The starting design was a 123-residue nanobody against a pesticin C-terminal domain-containing protein from Serratia. Nothing was measured: all structures and effects on binding were computed predictions.

Target sequence: MSEPTVERGKFTYDSEGNDSGKWNSRYLHWPEKHSGVTIGRGYDLKHRQREQVIRDLTGAGISQEKSELIAGGAKLTRDAARDFVRTHRGRVGEITIGQQILLFNRVYAEYERVAKRVYQRHAASESGYIPWDKLSSATREIITDMVYHGAAYIETYKSAARDNKEELINHIKENPRGDQKRRHDRINYLRNGK

Starting nanobody sequence: EVQLVESGGGLVQPGGSLRLSCAASGFDLELYALSWVRQAPGKGLEWVATIVFMFNSTDYVDSVQGRFTISRDNAKKSLYLQMNSLRAEDTAVYYCARSSWKYYDDVRAIDKRGQGTLVTVSS

Predicted complex (target, then binder):
């Protein structure tokens, strides 16, 4: 049998959690006040129906019982999400590294499709436009990360249109949304990535 | 061109009801959150309610939970806010606003809003 691997979006995977210590994303967590109940690498239950959560989690190899227990957090926000995590973290326990990866690959693919569509809609009118499939992988990955994190602006897609890394970097610097560490990490990734 | 056009504001007595509408055009609704935000006299913007189109999910500030209902009409590309059991503190200019799907309850995340519609709740 082969172990699951992160197929695409390693930057996002690494940015959305940790595998060790008290910040281990394989347990239920509540990352910040804008989040719902979260497990894995950014799998946020706030916007998902209970039935969808169960399908996604069982699709990642999580048992039906554990998936149903986690799915009790579907649609919870703010204090209710925090309280659910506090009362259920111990009972749910952790998902495996392989389950976390399978769940991430499933979800990332959805956001990648969204990122491609919204890039095409907003960037196609730009002089020097480069189609999504011809963009550098670093640019595609950072656009997708910004969509995944909810940090993208319409100008994000326009700034990426020519695959000129400095244009996208300048946009990120001028338009702070989300946390400062992740913004710095995006800039470094664009400068050093292929 | 992106446009958000609000309507339906007016004068209403405490305990009354009002329905606001927002016509949204020029963008792909699926990719965004649409929200109602409001500005009471002499105050800053306050987030009120949101629908995230991609997930068909809704959220409300605590002070309006159970009294206000946000909804959409997919065919008309319209957003509605049904406001029941209105109180004097609900008096404000109400704006329809577009934002990212995650940070919708932070008014700094708004990237487009309409001109607003005035709701006055008074005896």
């Amino acid at each position: 049998m082969s172990e699951p691997t992160v197929e695409r979006g390693k930057f996002t995977y690494d940015s959305e959690g940790n595998d060790s210590g008290k910040w281990n994303s394989r347990y239920l967590h509540w990352p910040e006040k804008h989040s719902g109940v979260t497990i894995g690498r950014g799998y946020d239950l706030k916007h998902r129906q209970r039935e969808q959560v169960i399908r996604d989690l069982t699709g990642a190899g999580i048992s039906q019982e554990k998936s149903e227990l986690i799915a009790g957090g579907a649609k919870l926000t703010r204090d209710a999400a925090r309280d659910f995590v506090r009362t259920h973290r111990g009972r749910v326990g952790e998902i495996t590294i392989g389950q976390q990866i399978l769940l991430f690959n499933r979800v990332y693919a959805e956001y990648e499709r969204v990122a491609k569509r919204v890039y095409q809609r907003h960037a196609a009118s730009e002089s020097g436009y480069i189609p999504w499939d011809k963009l550098s992988s670093a640019t595609r990955e950072i656009i997708t990360d910004m969509v995944y994190h909810g940090a993208a602006y319409i100008e994000t897609y326009k700034s990426a249109a020519r695959d000129n890394k400095e244009e996208l970097i300048n946009h990120i610097k001028e338009n702070p949304r989300g946390d400062q560490k992740r913004r710095h990490d995006r800039i470094n990734y664009l400068r050093n990535g292929k | 061109e992106v446009q958000l056009v609000e309507s339906g504001g007016g004068l209403v007595q405490p305990g009354g009801s009002l329905r606001l509408s927002c016509a949204a055009s020029g963008f792909d609704l699926e990719l965004y959150a649409l929200s109602w935000v409001r500005q009471a006299p002499g105050k800053g913007l306050e987030w009120v309610a949101t629908i995230v189109f991609m997930f068909n999910s809704t959220d409300y500030v605590d002070s309006v939970q159970g009294r206000f209902t946000i909804s959409r009409d997919n065919a008309k590309k319209s957003l509605y806010l049904q406001m029941n059991s209105l109180r004097a503190e609900d008096t404000a200019v109400y704006y329809c606003a577009r934002s990212s799907w995650k940070y919708y309850d932070d008014v700094r995340a708004i990237d487009k809003r309409g001109q607003g519609t005035l709701v006055t709740v008074s005896s």

With residues numbered sequentially along each chain, the binder's CDR3 loop placed Trp101 against target His47, Tyr111 and Gly150, and Tyr103 beside target His34 and His149. CDR2 also met target His47, while CDR1 lay along the helix carrying target Arg117, Val118 and Arg121. Framework residues Trp47, Asp59 and Tyr60 gathered around target Arg78.

With Y32T/S100K/D105M, the modelled complex seemed about as tightly bound as the starting one. In CDR1, Thr32 lost the tyrosine's contact with target Ile154. In CDR3, Lys100 traded a hydrogen bond to target Gly150 for one to Tyr153, while Met105 touched target His34 and Arg78 without the aspartate's polar bonds. Gains and losses may have cancelled, and the starting design remained the current lead.

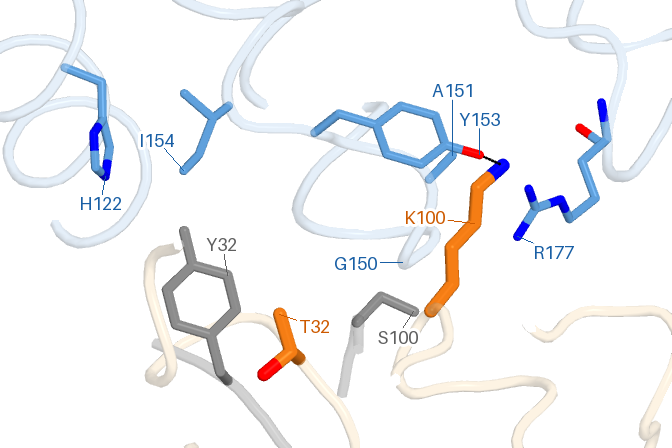
S100K and Y32T near target Gly150, Tyr153 and Ile154, with old side chains gray, new ones orange and target residues blue. The close-ups each come from a single predicted structure, whose polar contacts are dashed; only those that persist from model to model count as bonds in the text.

Once E30D/Y103F was made, the binder was predicted to grip the target more tightly than the current lead did. The shorter Asp30 in CDR1 kept the salt bridge to target Arg117, which binder Asp28 now also paired with. Phe103, lacking the hydroxyl, rested against target His149 instead of hydrogen bonding to it. Either mutation could have helped, and both were carried forward.

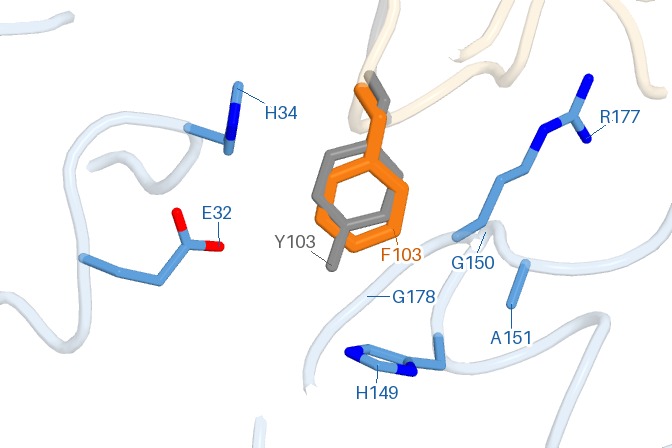
Y103F beside target His34, His149, Gly150 and Gly178.

Relative to the current lead, L31K/Y104A was predicted to strongly disfavor complex formation. Leu31 in CDR1 had nestled among target Val114, Val118 and Val147, and Tyr104 in CDR3 had touched target His47 and hydrogen bonded to Lys46. The mutant could not be placed reliably, so its contacts were unknown. A positive charge near target Arg117, or loss of the bond to Lys46, might have been responsible. Neither mutation was kept.

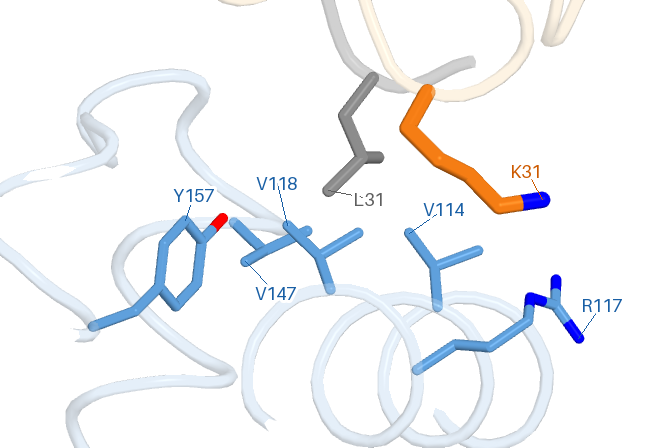
L31K near target Val114, Arg117, Val118 and Val147.

Engineered into the current lead, D30E/W101Y/F103Y loosened predicted binding. Glu30 retained the salt bridge to target Arg117, and Tyr103 regained its hydrogen bond to target His149. Tyr101 added a bond to the backbone of target Tyr148 but lost the tryptophan's packing against His47. The smaller ring may have fitted less well, although the other two mutations undid the previous gain and could alone explain the result. The mutant was dropped.

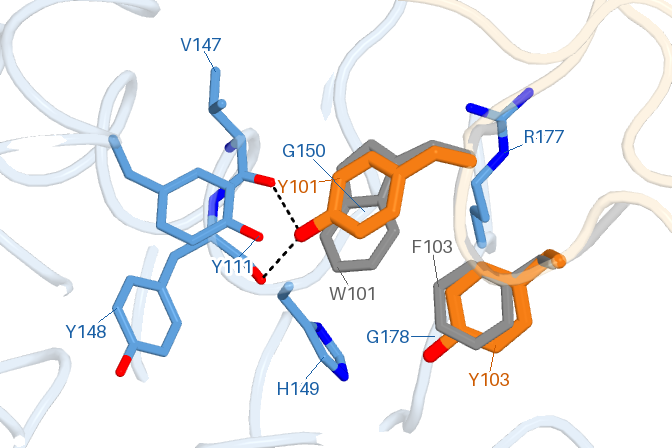
W101Y and F103Y among target Tyr111, Tyr148, His149 and Gly150.

Introducing L29D/D111K into the binder raised its predicted affinity. Position 29 in CDR1 had no lasting contact before or after. In CDR3, Lys111 gave up the aspartate's salt bridge to target Arg177, stayed against Tyr153, and hydrogen bonded to target Asn175 and the Glu174 backbone. Its longer reach plausibly helped, though its share was not isolated. This mutant became the current lead.

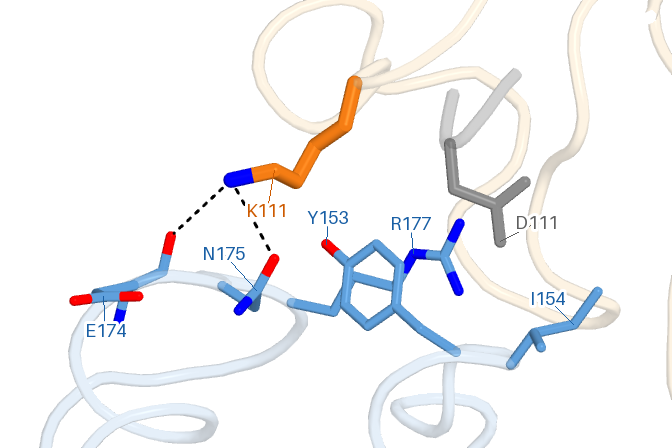
D111K near target Tyr153, Glu174, Asn175 and Arg177.

With D28G/Y32R/F103G, the modelled complex seemed far more loosely bound. Gly28 in CDR1 lost a salt bridge to target Arg121, and Arg32 abandoned the tyrosine's contacts with target Tyr153 and Ile154. Gly103 only grazed target His34, where the ring had also reached His149, Gly150, Arg177 and Gly178. Emptying that site probably contributed, and the current lead stood.

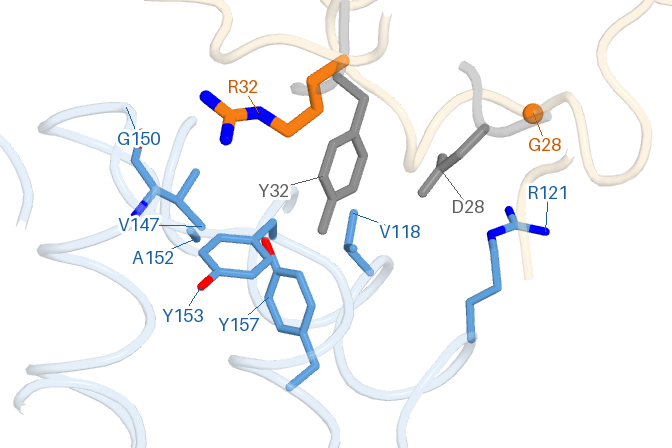
Y32R and D28G near target Arg121, Val147, Gly150 and Tyr153.

Once F55L/A109M was made, the binder was expected to hold the target more loosely than the current lead. Leu55 in CDR2 still touched target His47 but, unlike phenylalanine, missed Arg48. Met109 in CDR3 leaned on target Arg177, which alanine had only brushed, while several CDR1 contacts disappeared. A flat ring may suit histidine and arginine neighbors better than a branched chain does. Both mutations were discarded.

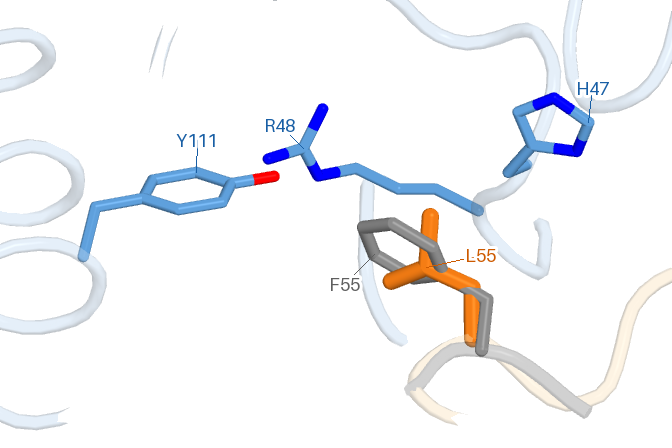
F55L beside target His47, Arg48 and Tyr111.

Compared with the current lead, D30E/S100Y was predicted to disfavor complex formation. Glu30 kept salt bridges to target Arg117 and Arg121 but left Val118. Tyr100 lay against target Ala151, Tyr153 and Arg177, without the serine's hydrogen bond to the Gly150 backbone. Binder Trp101 and Phe103 also lost some contact, suggesting that the added bulk disturbed the loop. The mutant was set aside.

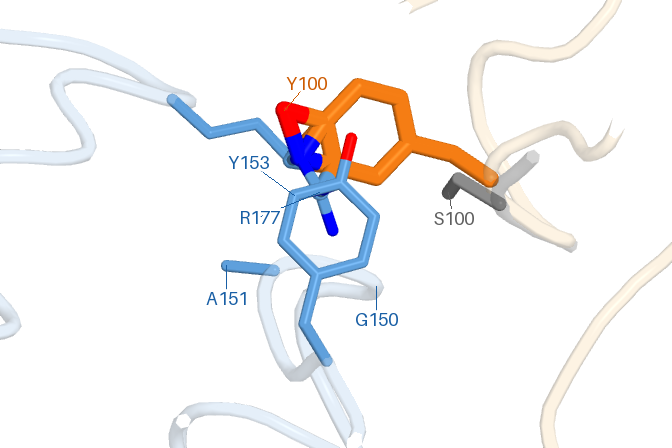
S100Y near target Gly150, Ala151, Tyr153 and Arg177.

Built into the current lead, F55L/R98Y weakened computed binding. Leu55 again fell short of target Arg48. At the base of CDR3, Arg98 had rested on target Ile154, whereas Tyr98 found no stable partner, and binder Leu31 slipped off target Val114 and Val147. Lost packing at any of these sites could account for the decline, and neither mutation was retained.

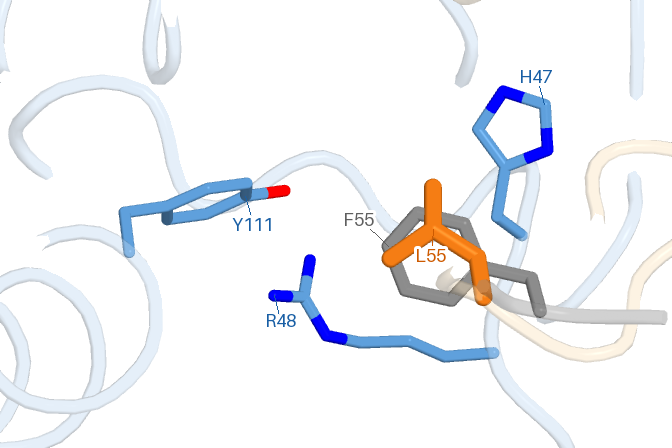
F55L with target His47, Arg48 and Tyr111.

Introducing L31V/M54I/F103Y left predicted affinity about the same. The shorter Val31 lost target Tyr111, Val114 and Val147, while position 54 in CDR2 switched from target Tyr111 to Val114. Tyr103 hydrogen bonded to target Glu32 and His149 but left Arg177. Binder Tyr32 moved onto the vacated valines, perhaps compensating for the missing leucine. The current lead was unchanged.

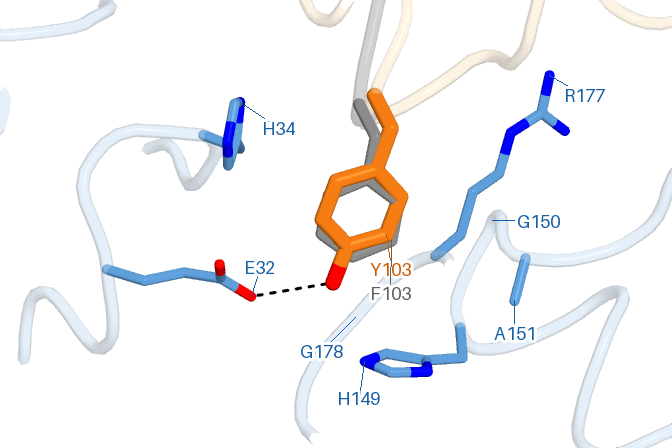
F103Y beside target Glu32, His34, His149 and Arg177.

With F103W/Y104N/D105N, the modelled complex seemed more loosely bound. Trp103 kept the phenylalanine's partners and added target Ala151. Asn104 preserved the hydrogen bond to target Lys46 but lost the ring's packing against Lys46 and His47, and Asn105 still bonded to target His34. Extra bulk at 103 or lost negative charge near a basic surface may have hurt, but the contacts did not single out a cause. The mutant was dropped.

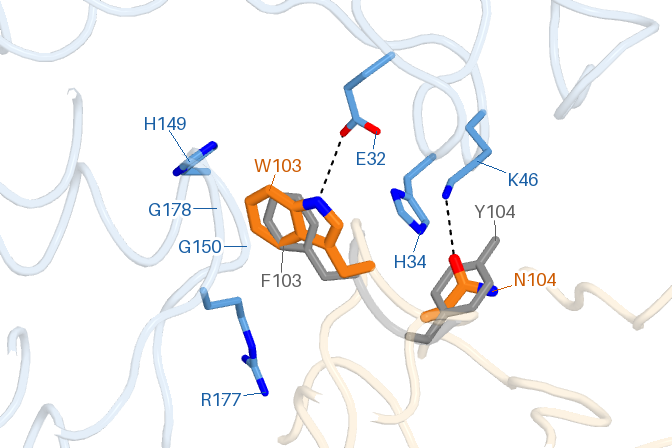
F103W and Y104N near target His34, Lys46, His149 and Arg177.

Once L31D/M54Q/F103Y was made, the binder was predicted to grip about as tightly as the current lead. Asp31 left the leucine's hydrophobic patch and only skimmed target His122, while Gln54 made fainter contact with target Tyr111 than methionine had. Tyr103 kept the ring's contacts and added hydrogen bonds to target Glu32 and His149, possibly offsetting those losses. None was carried forward.

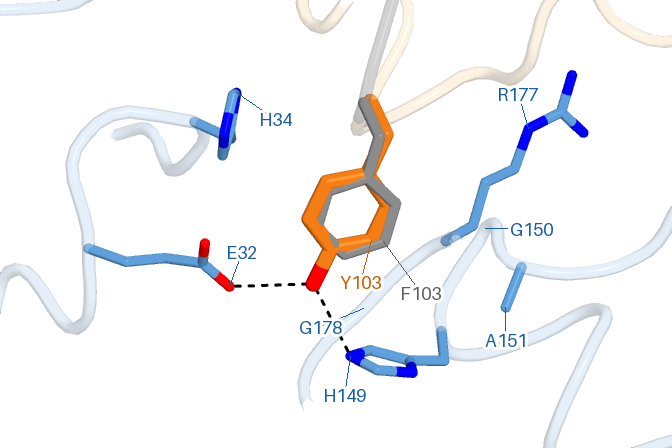
F103Y among target Glu32, His34, His149 and Gly178.

Relative to the current lead, V52S/S100D/Y104E made complex formation much less favorable in the prediction. Ser52 in CDR2 all but lost the valine's contact with target His47. Asp100 and Glu104 formed salt bridges to target Arg177 and Lys46, respectively, but gave up the bond to target Gly150 and the packing against His47. Charged groups are costly to pull out of water, and the new pairs may not have repaid that cost. The current lead stood.

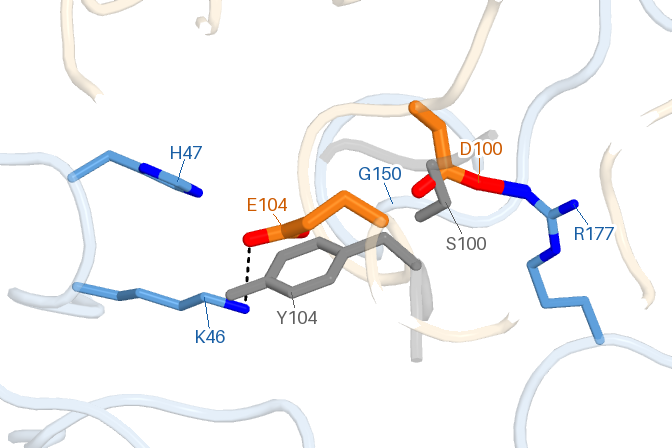
S100D and Y104E near target Lys46, His47, Gly150 and Arg177.

Engineered into the current lead, D30E/Y32A/Y104N tightened predicted binding. Glu30 held target Arg117 but released Val118 and Arg121, Ala32 lost target Tyr153 and Ile154, and Asn104 kept only the hydrogen bond to target Lys46. These losses do not explain the gain. Elsewhere, binder Asp105 gained a salt bridge to target Arg78 and binder Ala109 settled against target Arg177, so the smaller side chains may have let CDR3 seat better. This mutant became the current lead.

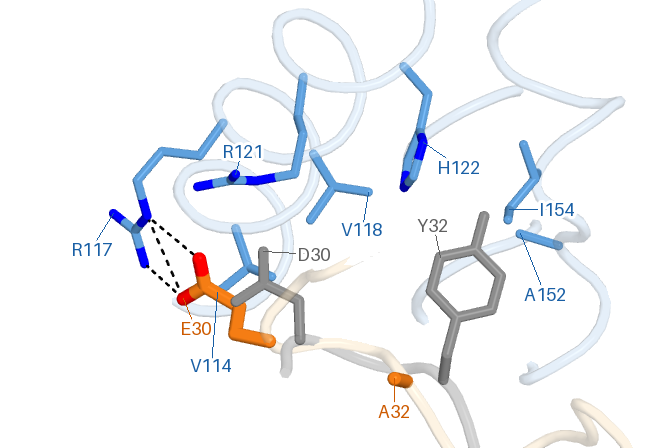
D30E and Y32A near target Arg117, Val118, Arg121 and Ile154.

Introducing V52H/R98S sharply lowered predicted affinity. His52 touched target His47 as valine had, but binder Phe55 and Ser57 lost their packing against target Arg48 and His47, respectively, perhaps through crowding. Ser98 no longer reached target Ile154 as the long arginine had. Either site could have been responsible, and both mutations were discarded.

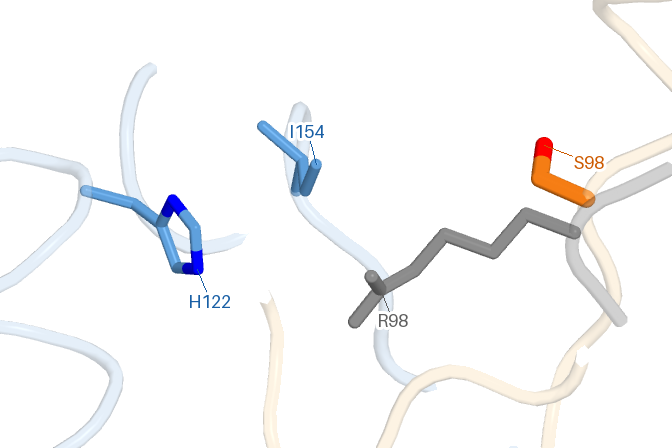
R98S with target His122 and Ile154.

With D105Y/R108Q, the modelled complex seemed much more loosely bound. Tyr105 stayed against target His34 and hydrogen bonded to target Glu32, but forfeited the aspartate's bond to His34 and salt bridge to Arg78. Position 108 in CDR3 had no persistent contact in either form. Since an earlier mutant had tolerated Met105, the accompanying loss of CDR2 contacts may have mattered as well as charge. The mutant was not kept.

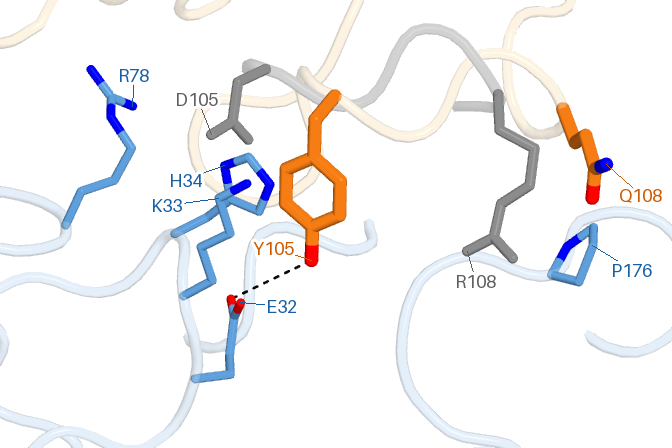
D105Y and R108Q near target Glu32, His34 and Arg78.

Once F55L/D106Q was made, the binder was expected to grip far more loosely than the current lead. Leu55 once more lost target Arg48, and Gln106 in CDR3 scarcely reached target His34, where the aspartate had rested. Binder Phe103 and Ala109 also came away from target Arg177, suggesting a wider shift of the loop. The current lead stayed in place.

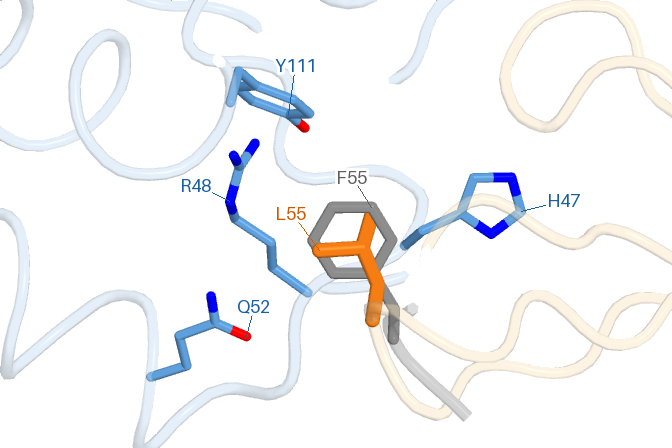
F55L near target His47, Arg48, Gln52 and Tyr111.

The best design overall carried L29D/Y32A/Y103F/Y104N/D111K, with position 30 back at its original glutamate, and was predicted to bind far better than the start.

Final nanobody sequence: EVQLVESGGGLVQPGGSLRLSCAASGFDDELAALSWVRQAPGKGLEWVATIVFMFNSTDYVDSVQGRFTISRDNAKKSLYLQMNSLRAEDTAVYYCARSSWKFNDDVRAIKKRGQGTLVTVSS

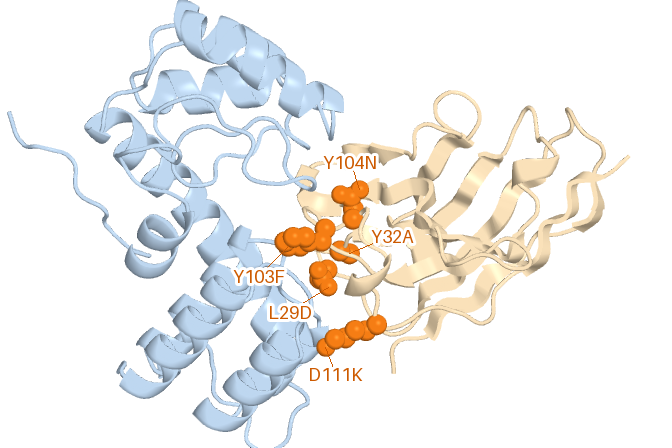
The whole final complex, with the target pale blue, the binder pale orange and side chains that differ from the start as orange spheres.

Against this target, the predictions favored an aromatic CDR3 core, with Trp101 along target residues 147 to 150 and Phe103 among target His34, His149 and Arg177. Tyrosine appeared acceptable at 103. Around that core they favored compact polar side chains: Ser100 for the backbone of target Gly150, Asn104 for target Lys46, and Asp105 and Asp106 beside target His34. Binder Val52 and Phe55 covered target His47, and the long Arg98 reached target Ile154.

Acidic residues suited the target's outlying arginines, with binder Glu30 facing Arg117 and binder Asp59 and Asp105 facing Arg78. Binder Asp29 ended up bonded to target His122, and binder Lys111 lay against target Tyr153. Binder positions 31 and 54 accepted some substitutions, and position 32 needed no ring.

The predictions disfavored mutants that replaced binder Val52, Phe55 or Arg98, or that put lysine at 31, tyrosine or aspartate at 100, glycine or tryptophan at 103, alanine or glutamate at 104, or tyrosine at 105. Because every mutant combined mutations, each of these preferences remains an inference.